An asparagine sits in the middle of a largely helical patch on the target, the ethyl tert-butyl ether degradation protein EthD from the Terrabacteria group. Our starting binder, an antibody Fv, reaches it with backbone hydrogen bonds from its heavy chain. Nothing here is measured: structures and outcomes alike are computed.

Target: MHQFIALYRQPDDEAAFMKHYTEVHTPLVQKIPGLQSLQVTRLERNPMGGAPEFFLMAVMTYPDADTFKAAMNSPENAAAGKDLMGFAAGTVTLMTGRTLR

Starting binder: VH: EVQLVESGGGLVQPGGSLRLSCAASGFSIKIYMIHWVRQAPGKGLEWVASILAYFKKTYYADSVKGRFTISADTSKNTAYLQMNSLRAEDTAVYYCARFNFFYFRYAMDYWGQGTLVTVSS VL: DIQMTQSPSSLSASVGDRVTITCRASQSIFFFFAWYQQKPGKAPKLLIYSSSNLESGVPSRFSGSRSGTDFTLTISSLQPEDFATYYCQQGLDLPYTFGQGTKVEIK

Co-folded model of the target and the binder:
């Protein structure tokens, strides 16, 4: 499977961030063609101690490389990216990957 | 090497029809958006239509909706622009281009050389 | 629709001059922005993507920058092969839109 992964640092106003994420961003992400799943995880502790670097992780999963590439090239993906830059540009780290088993 | 080659341009009367082809090589048109962009003589660039063949999604500029139809034959790695009800203002060089979001490009990274469409009595 | 307003519409400069072209978006497009070069009788060629990244094979004398909705293309030392028309483009929202173009002529 192929994944687009977003890690978010703690925002200044977490309640406002999560409201926008849930009410605006999530619906845009769910319109992306070929998206198999969106998993959103609240990150709570660093098991090695100290504050965790990130507070939220979003994993968008696609079934194969062709679906992933086509989805990344869609206007719906661009709309989700536009919204992301509007509310999270200073807090988000993005990466892509594939599952290894 | 990525290449796009347009063909099918020519002289046509107002109200006529013409079909343009965009033959791609070096990549699959299946997973990239293919755009038609036109340039009237002495003028700038205008986006016309787009297709994302993998999801069968098509998009049109308001100026051509209902008159132009974009399609693709992925087995021939070729996109098409069917132009109906042509008007003088459709006179332009028509380019096809590949759009790429990968690695945050957000740009038309490869263009064909264009094909001229002239709509004139 | 997002309007892209490009200036100047034309300029003349000597070989070796520093040339600056600007483009303004009518609303925020962040870094979803590209510059293209078009020589007479040729197709446009991508120069800069994501506001400031040089496309492969583009000379380092070209650079791009963004300040809010204002985007700048700079040629640090103009060469004879750089006479062309330059277009900006937003790649964020359909309809994708281009600036009107800037024609650069070499004196």
């Amino acid at each position: 499977m192929h994944q687009f992964i977003a890690l978010y640092r703690q925002p200044d106003d977490e309640a406002a961030f999560m409201k926008h994420y849930t009410e605006v961003h999530t619906p845009l992400v769910q319109k992306i063609p070929g998206l198999q799943s969106l998993q959103v995880t609240r990150l709570e502790r660093n098991p090695m101690g100290g504050a965790p670097e990130f507070f939220l992780m979003a994993v968008m999963t696609y079934p194969d490389a062709d679906t992933f590439k086509a989805a990344m090239n869609s206007p719906e993906n661009a709309a989700a990216g536009k919204d992301l830059m509007g509310f999270a540009a200073g807090t988000v780290t993005l990466m892509t990957g594939r599952t290894l088993r | 090497e990525v290449q796009l080659v347009e063909s099918g341009g020519g002289l046509v009367q107002p109200g006529g029809s013409l079909r343009l082809s965009c033959a791609a090589s070096g990549f699959s048109i299946k997973i990239y958006m293919i755009h038609w962009v036109r340039q009237a003589p002495g003028k700038g660039l205008e986006w016309v239509a787009s297709i994302l063949a993998y999801f069968k999604k098509t998009y049109y500029a308001d100026s051509v909706k209902g008159r132009f139809t974009i399609s693709a034959d992925t087995s021939k790695n070729t996109a098409y622009l069917q132009m109906n009800s042509l008007r003088a203002e459709d006179t332009a060089v028509y380019y096809c281009a590949r759009f790429n979001f990968f690695y945050f490009r957000y740009a038309m990274d490869y263009w064909g050389q264009g094909t001229l469409v002239t709509v004139s009595s | 629709d997002i309007q892209m307003t490009q200036s100047p519409s034309s300029l003349s400069a000597s070989v070796g001059d520093r040339v600056t072209i600007t483009c303004r978006a009518s609303q925020s497009i962040f870094f979803f922005f590209a510059w293209y070069q078009q020589k007479p009788g040729k197709a446009p060629k991508l120069l800069i993507y994501s506001s400031s990244n040089l496309e492969s094979g583009v000379p380092s004398r070209f650079s791009g920058s963004r300040s809010g909705t204002d985007f700048t293309l700079t040629i640090s030392s103009l060469q004879p092969e750089d006479f062309a028309t330059y277009y900006c483009q937003q790649g964020l929202d359909l309809p994708y839109t281009f600036g009107q173009g800037t024609k650069v002529e070499i004196k």

The asparagine is N73. Numbering runs sequentially along each chain; binder residues are marked heavy or light, and unmarked residues are the target's. Each variant is built on and compared with the template, the best design so far.

Would heavy Y54L with light D93S hurt binding? The CDR-H2 tyrosine lies against D66, T67 and A70, hydrogen-bonding to T67; the CDR-L3 aspartate forms a salt bridge with K82.

Result: No real effect is predicted, and the template stays. Leucine keeps only A70, and serine loses K82. A new hydrogen bond from heavy Y59 to E76 may compensate.

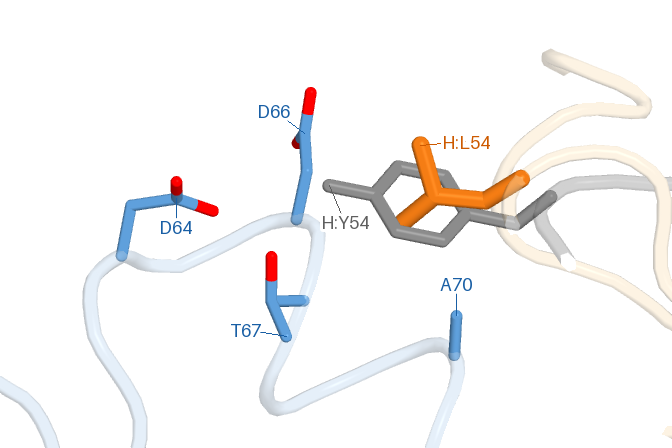
Heavy Y54L beside D66, T67 and A70, with the old side chain gray, the new orange and target residues blue. Each close-up shows one of several predicted models, with close polar atoms joined by dashes; only those that persist from model to model count as bonds in the text.

Does heavy I31A/M33D do anything to binding? In CDR-H1, the isoleucine touches D66, K69 and A70 while its backbone bonds to N73; the methionine rests on P75.

Result: Yes, predicted binding weakens greatly. No reliable pose emerges, so lost nonpolar packing is only a plausible explanation.

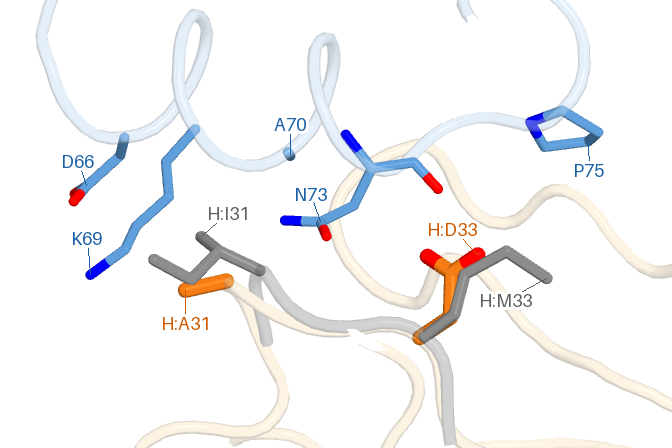
Heavy I31A/M33D with D66, K69, A70, N73 and P75.

Does heavy M33Y/N100L push affinity up or down? The methionine contacts P75, and the CDR-H3 asparagine grazes N73.

Result: Down, in the prediction. Both replacements keep those contacts, but light L94 loses P75, perhaps displaced by the bulkier tyrosine.

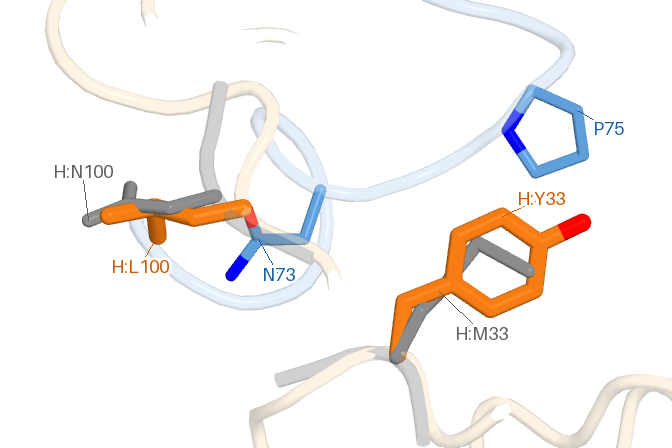
Heavy M33Y/N100L with N73 and P75.

Would heavy L52F/F101M with light Q27T make a stronger or weaker candidate? The leucine touches S74, the CDR-H3 phenylalanine covers M72, N73 and S74, and the glutamine brushes K82.

Result: Weaker, as modelled. Heavy F52 adds A70 and N73, and methionine trades M72 for A78, keeping the backbone bond to N73. However, heavy I31 and heavy K57 lose packing, suggesting that the new shapes unsettle their neighbours.

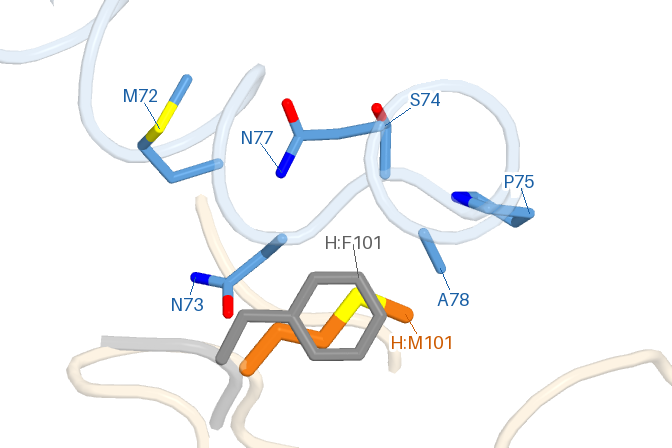
Heavy F101M with M72, N73, S74 and A78.

Would skipping heavy L52G/F102I mean missing a better binder? The leucine meets S74, and the CDR-H3 phenylalanine leans on K69 and M72.

Result: No, predicted binding declines. Glycine has no lasting contact and isoleucine only skims N73, so both are probably too short to fill the vacated space.

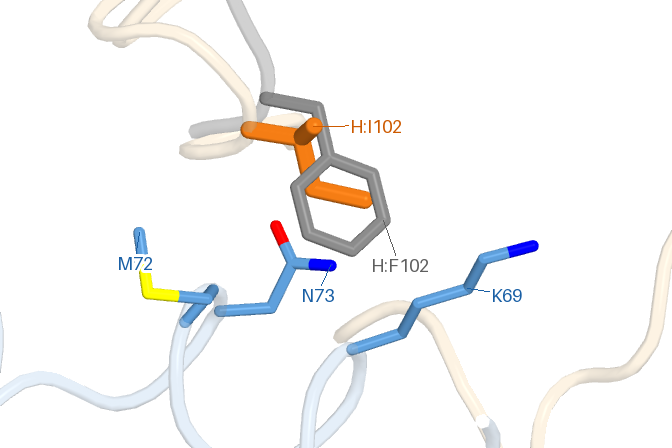
Heavy F102I with K69, M72 and N73.

Would heavy Y54D/F99Y/F102Y bind better or worse than the template? The tyrosine covers D66, T67 and A70, heavy F99 grazes N73, and heavy F102 meets K69 and M72.

Result: Far worse, by prediction, with no trustworthy pose. Aspartate near the acidic D64 and D66 could be repelled, though the added hydroxyls may also matter.

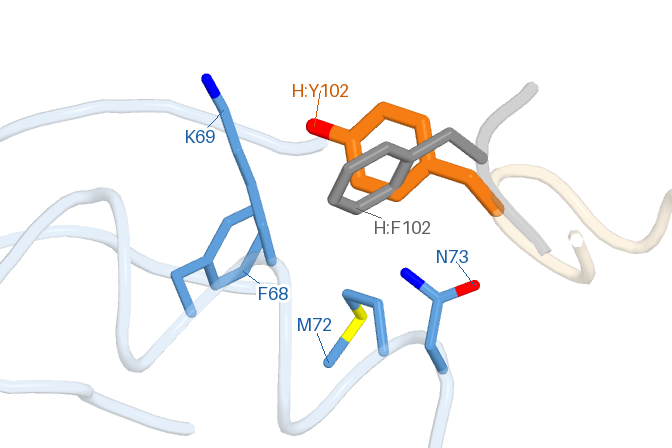
Heavy F102Y with F68, K69, M72 and N73.

Would heavy F99L with light Y96L hurt binding? The CDR-H3 phenylalanine hardly reaches N73, and the CDR-L3 tyrosine has no consistent target contact.

Result: No, it is predicted to help, and both substitutions enter the template. Neither leucine gains a contact, so the interface does not explain the improvement.

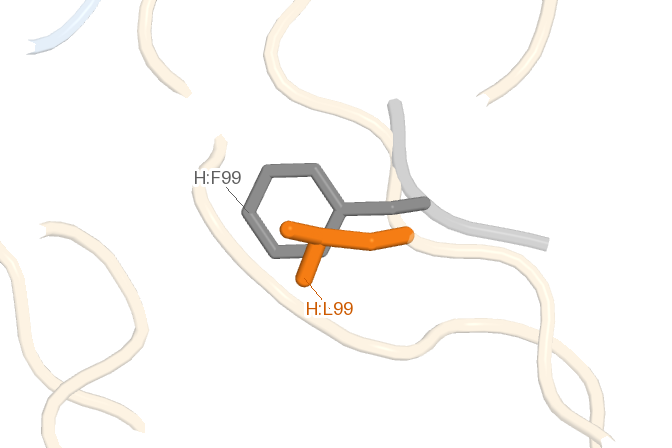
Heavy F99L, with no target residue close enough to draw.

Does heavy A107M with light S52T affect binding at all? These residues, in CDR-H3 and CDR-L2, have no regular hold on the target.

Result: Yes, it weakens computed binding. Neither replacement engages the target, but light D93 loses its packing against K82, possibly through an indirect loop shift.

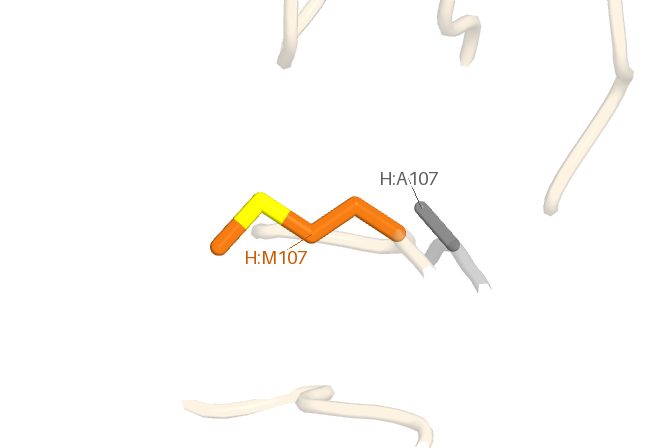
Heavy A107M, with no target residue near enough to show.

Which way does heavy F101W with light D93E move affinity? The phenylalanine now lies on N73, S74 and A78, and the aspartate packs and pairs with K82.

Result: Up, as predicted, and both are carried forward. Tryptophan adds P75 and retains the backbone bond to N73, while glutamate preserves the salt bridge. A broader ring against proline plausibly helps, although neither substitution is tested alone.

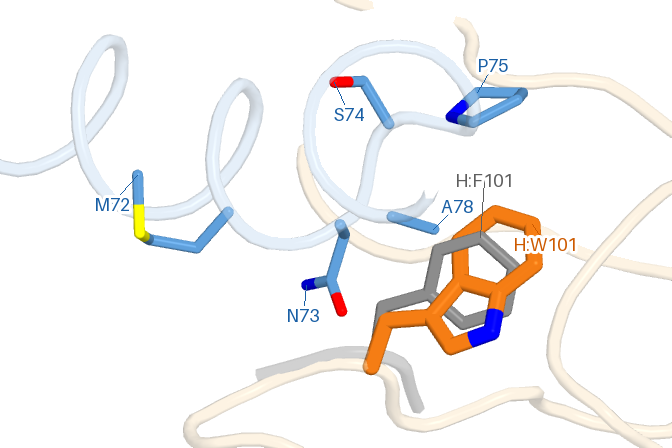
Heavy F101W with N73, S74, P75 and A78.

Is heavy K30R with light F32W a stronger or weaker candidate? The lysine has no stable target partner, and the CDR-L1 phenylalanine touches M85.

Result: Neither; predicted binding is about equal, and the template stays. Arginine forms a salt bridge with D66, and tryptophan adds G81 and K82. Extra contacts evidently do not guarantee a gain.

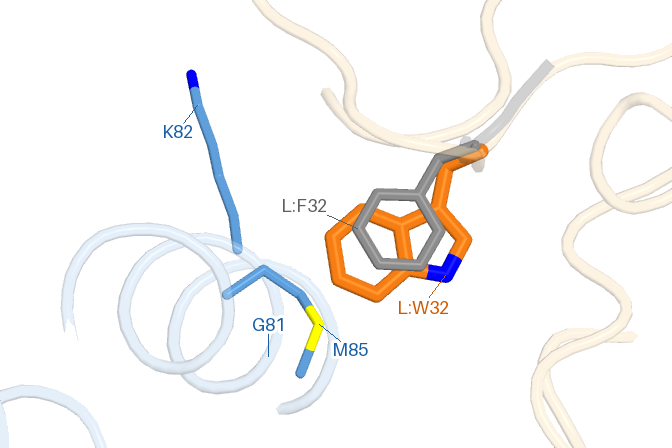
Light F32W with G81, K82 and M85.

Would passing over heavy L52A/F102S with light F32W cost us a better binder? The leucine touches S74, heavy F102 meets K69 and M72 with a backbone bond to N73, and light F32 contacts M85.

Result: No, predicted binding falls sharply. Tryptophan again spans G81, K82 and M85, but alanine and serine both let go of the target, the likelier cause.

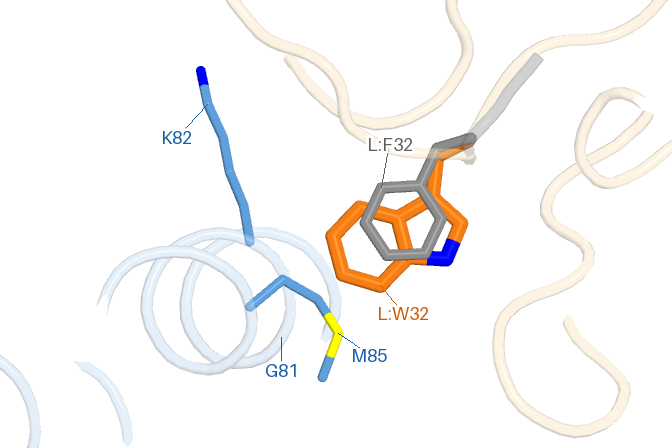
Light F32W beside G81, K82 and M85.

Would heavy N100E with light F32W/G91S bind better or worse? The asparagine brushes N73, the phenylalanine touches M85, and the CDR-L3 glycine makes no persistent contact.

Result: Better, as computed, and all three join the template. Tryptophan covers G81, K82 and M85, and light L92 gains A78, while glutamate and serine add no contacts. The same tryptophan appears earlier without an overall gain, so its companions may contribute, perhaps through glutamate's attraction to K69.

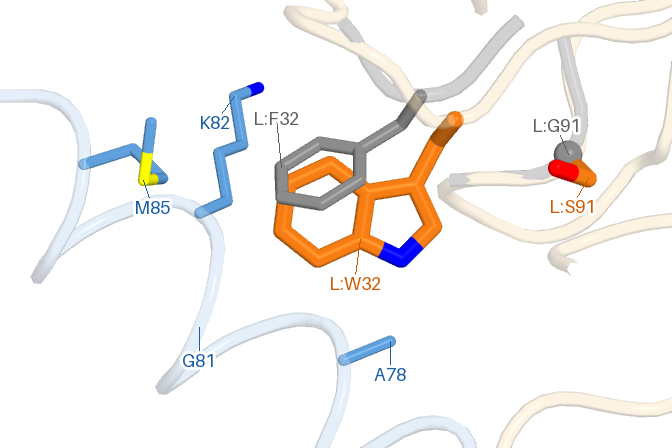
Light F32W/G91S with A78, G81, K82 and M85.

Would heavy Y32K with light F30H/W32F hurt binding? The tyrosine skims N73, the phenylalanine touches M85, and the tryptophan spans G81, K82 and M85.

Result: Yes, it is predicted to hurt. Histidine keeps M85, but light F32 exchanges it for A78. Heavy F102 also loses K69, which the new lysine may repel.

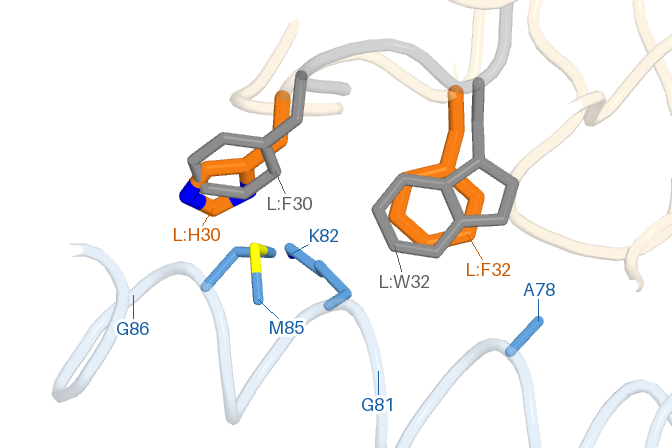
Light F30H/W32F with A78, G81, K82 and M85.

Does heavy S28T/F102D with light F31N change binding? The serine has no settled contact, heavy F102 now covers F68, K69 and M72, and light F31 touches M85.

Result: Yes, modelled binding weakens. None of the replacements holds the target. Heavy E100 gains a salt bridge with K69, apparently too little to offset the missing rings.

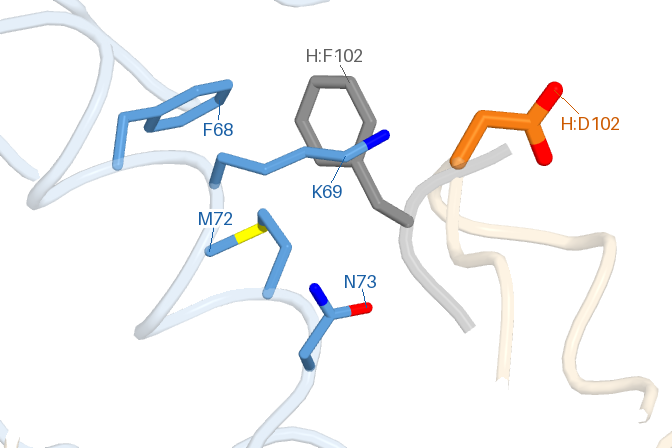
Heavy F102D with F68, K69, M72 and N73.

Does heavy Y54N with light F30Y/L92Y raise or lower affinity? The tyrosine lies along D66, T67 and A70, the phenylalanine on M85, and the leucine on A78 and K82.

Result: Predicted affinity drops a long way. Asparagine keeps only A70, light Y30 retains M85, light Y92 loses A78, and light Q27 loses its hydrogen bond to K82. Since leucine at heavy 54 sheds the same contacts in a neutral variant, asparagine's polarity or the light substitutions may be responsible.

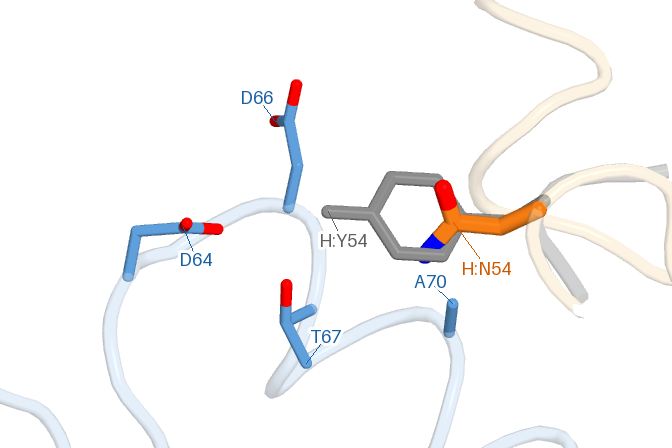
Heavy Y54N with D64, D66, T67 and A70.

Would heavy Y54L/F102E bind better or worse than the template? The tyrosine contacts D66, T67 and A70; the phenylalanine, F68, K69 and M72.

Result: Worse, by prediction. Leucine holds only A70, and glutamate swaps the ring's packing and the backbone bond to N73 for a salt bridge with K69, probably a poor exchange.

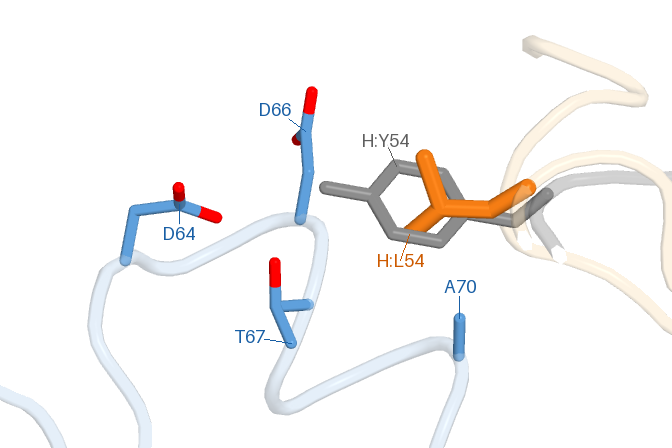
Heavy Y54L with D64, D66, T67 and A70.

Would leaving out heavy I31R/Y54E mean missing a better binder? Both original residues touch D66 and A70, with isoleucine also on K69 and tyrosine on T67.

Result: No, binding is expected to decline. Arginine forms a salt bridge with D66 but loses A70. Glutamate packs only against A70 and sits near D64, where like charges probably repel.

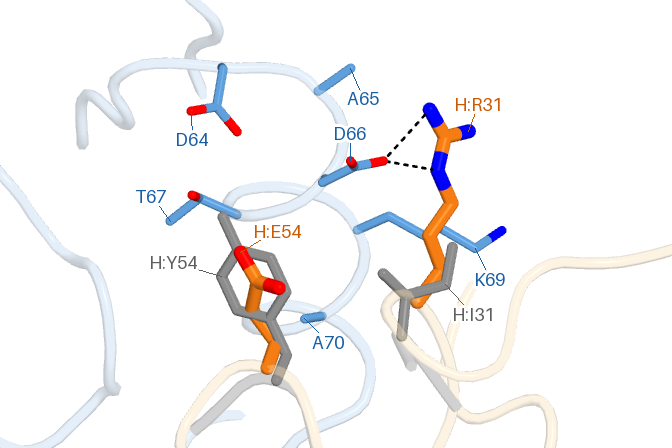
Heavy I31R/Y54E with D64, D66, T67, K69 and A70.

The best design carries heavy F99L/N100E/F101W and light F32W/G91S/D93E/Y96L. It is predicted to bind far better than the start, with a confidently modelled interface.

Final binder: VH: EVQLVESGGGLVQPGGSLRLSCAASGFSIKIYMIHWVRQAPGKGLEWVASILAYFKKTYYADSVKGRFTISADTSKNTAYLQMNSLRAEDTAVYYCARLEWFYFRYAMDYWGQGTLVTVSS VL: DIQMTQSPSSLSASVGDRVTITCRASQSIFFWFAWYQQKPGKAPKLLIYSSSNLESGVPSRFSGSRSGTDFTLTISSLQPEDFATYYCQQSLELPLTFGQGTKVEIK

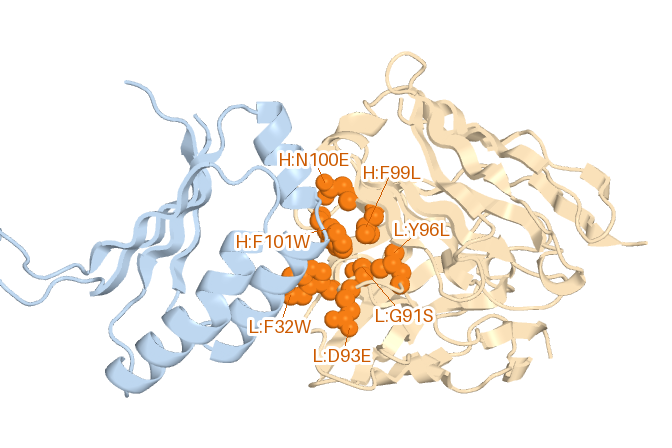
The final complex, with the target pale blue, the binder pale orange and side chains that differ from the start as orange spheres.

What, then, does this target want? Around N73, the predictions favor backbone hydrogen bonds surrounded by large nonpolar side chains: heavy I31 on K69 and A70, heavy W101 across S74, P75 and A78, and heavy F102 on F68, K69 and M72. Heavy M33, heavy L52 and heavy Y59 extend the cover over S74 and P75, as heavy Y54 and heavy F55 do over T67 and A70.

Farther along, they favor aromatic rings at light 30, 31 and 32 around M85, and leucine at light 92. Salt bridges join light E93 to K82 and heavy K57 to E76. Leucines at heavy 99 and light 96 are favored together, despite scarcely meeting the target.

The predictions argue against shrinking heavy 52, placing an acid at heavy 54, or replacing the phenylalanine at heavy 102, even for a salt bridge. Because every variant combines substitutions, these preferences for single positions remain inferences.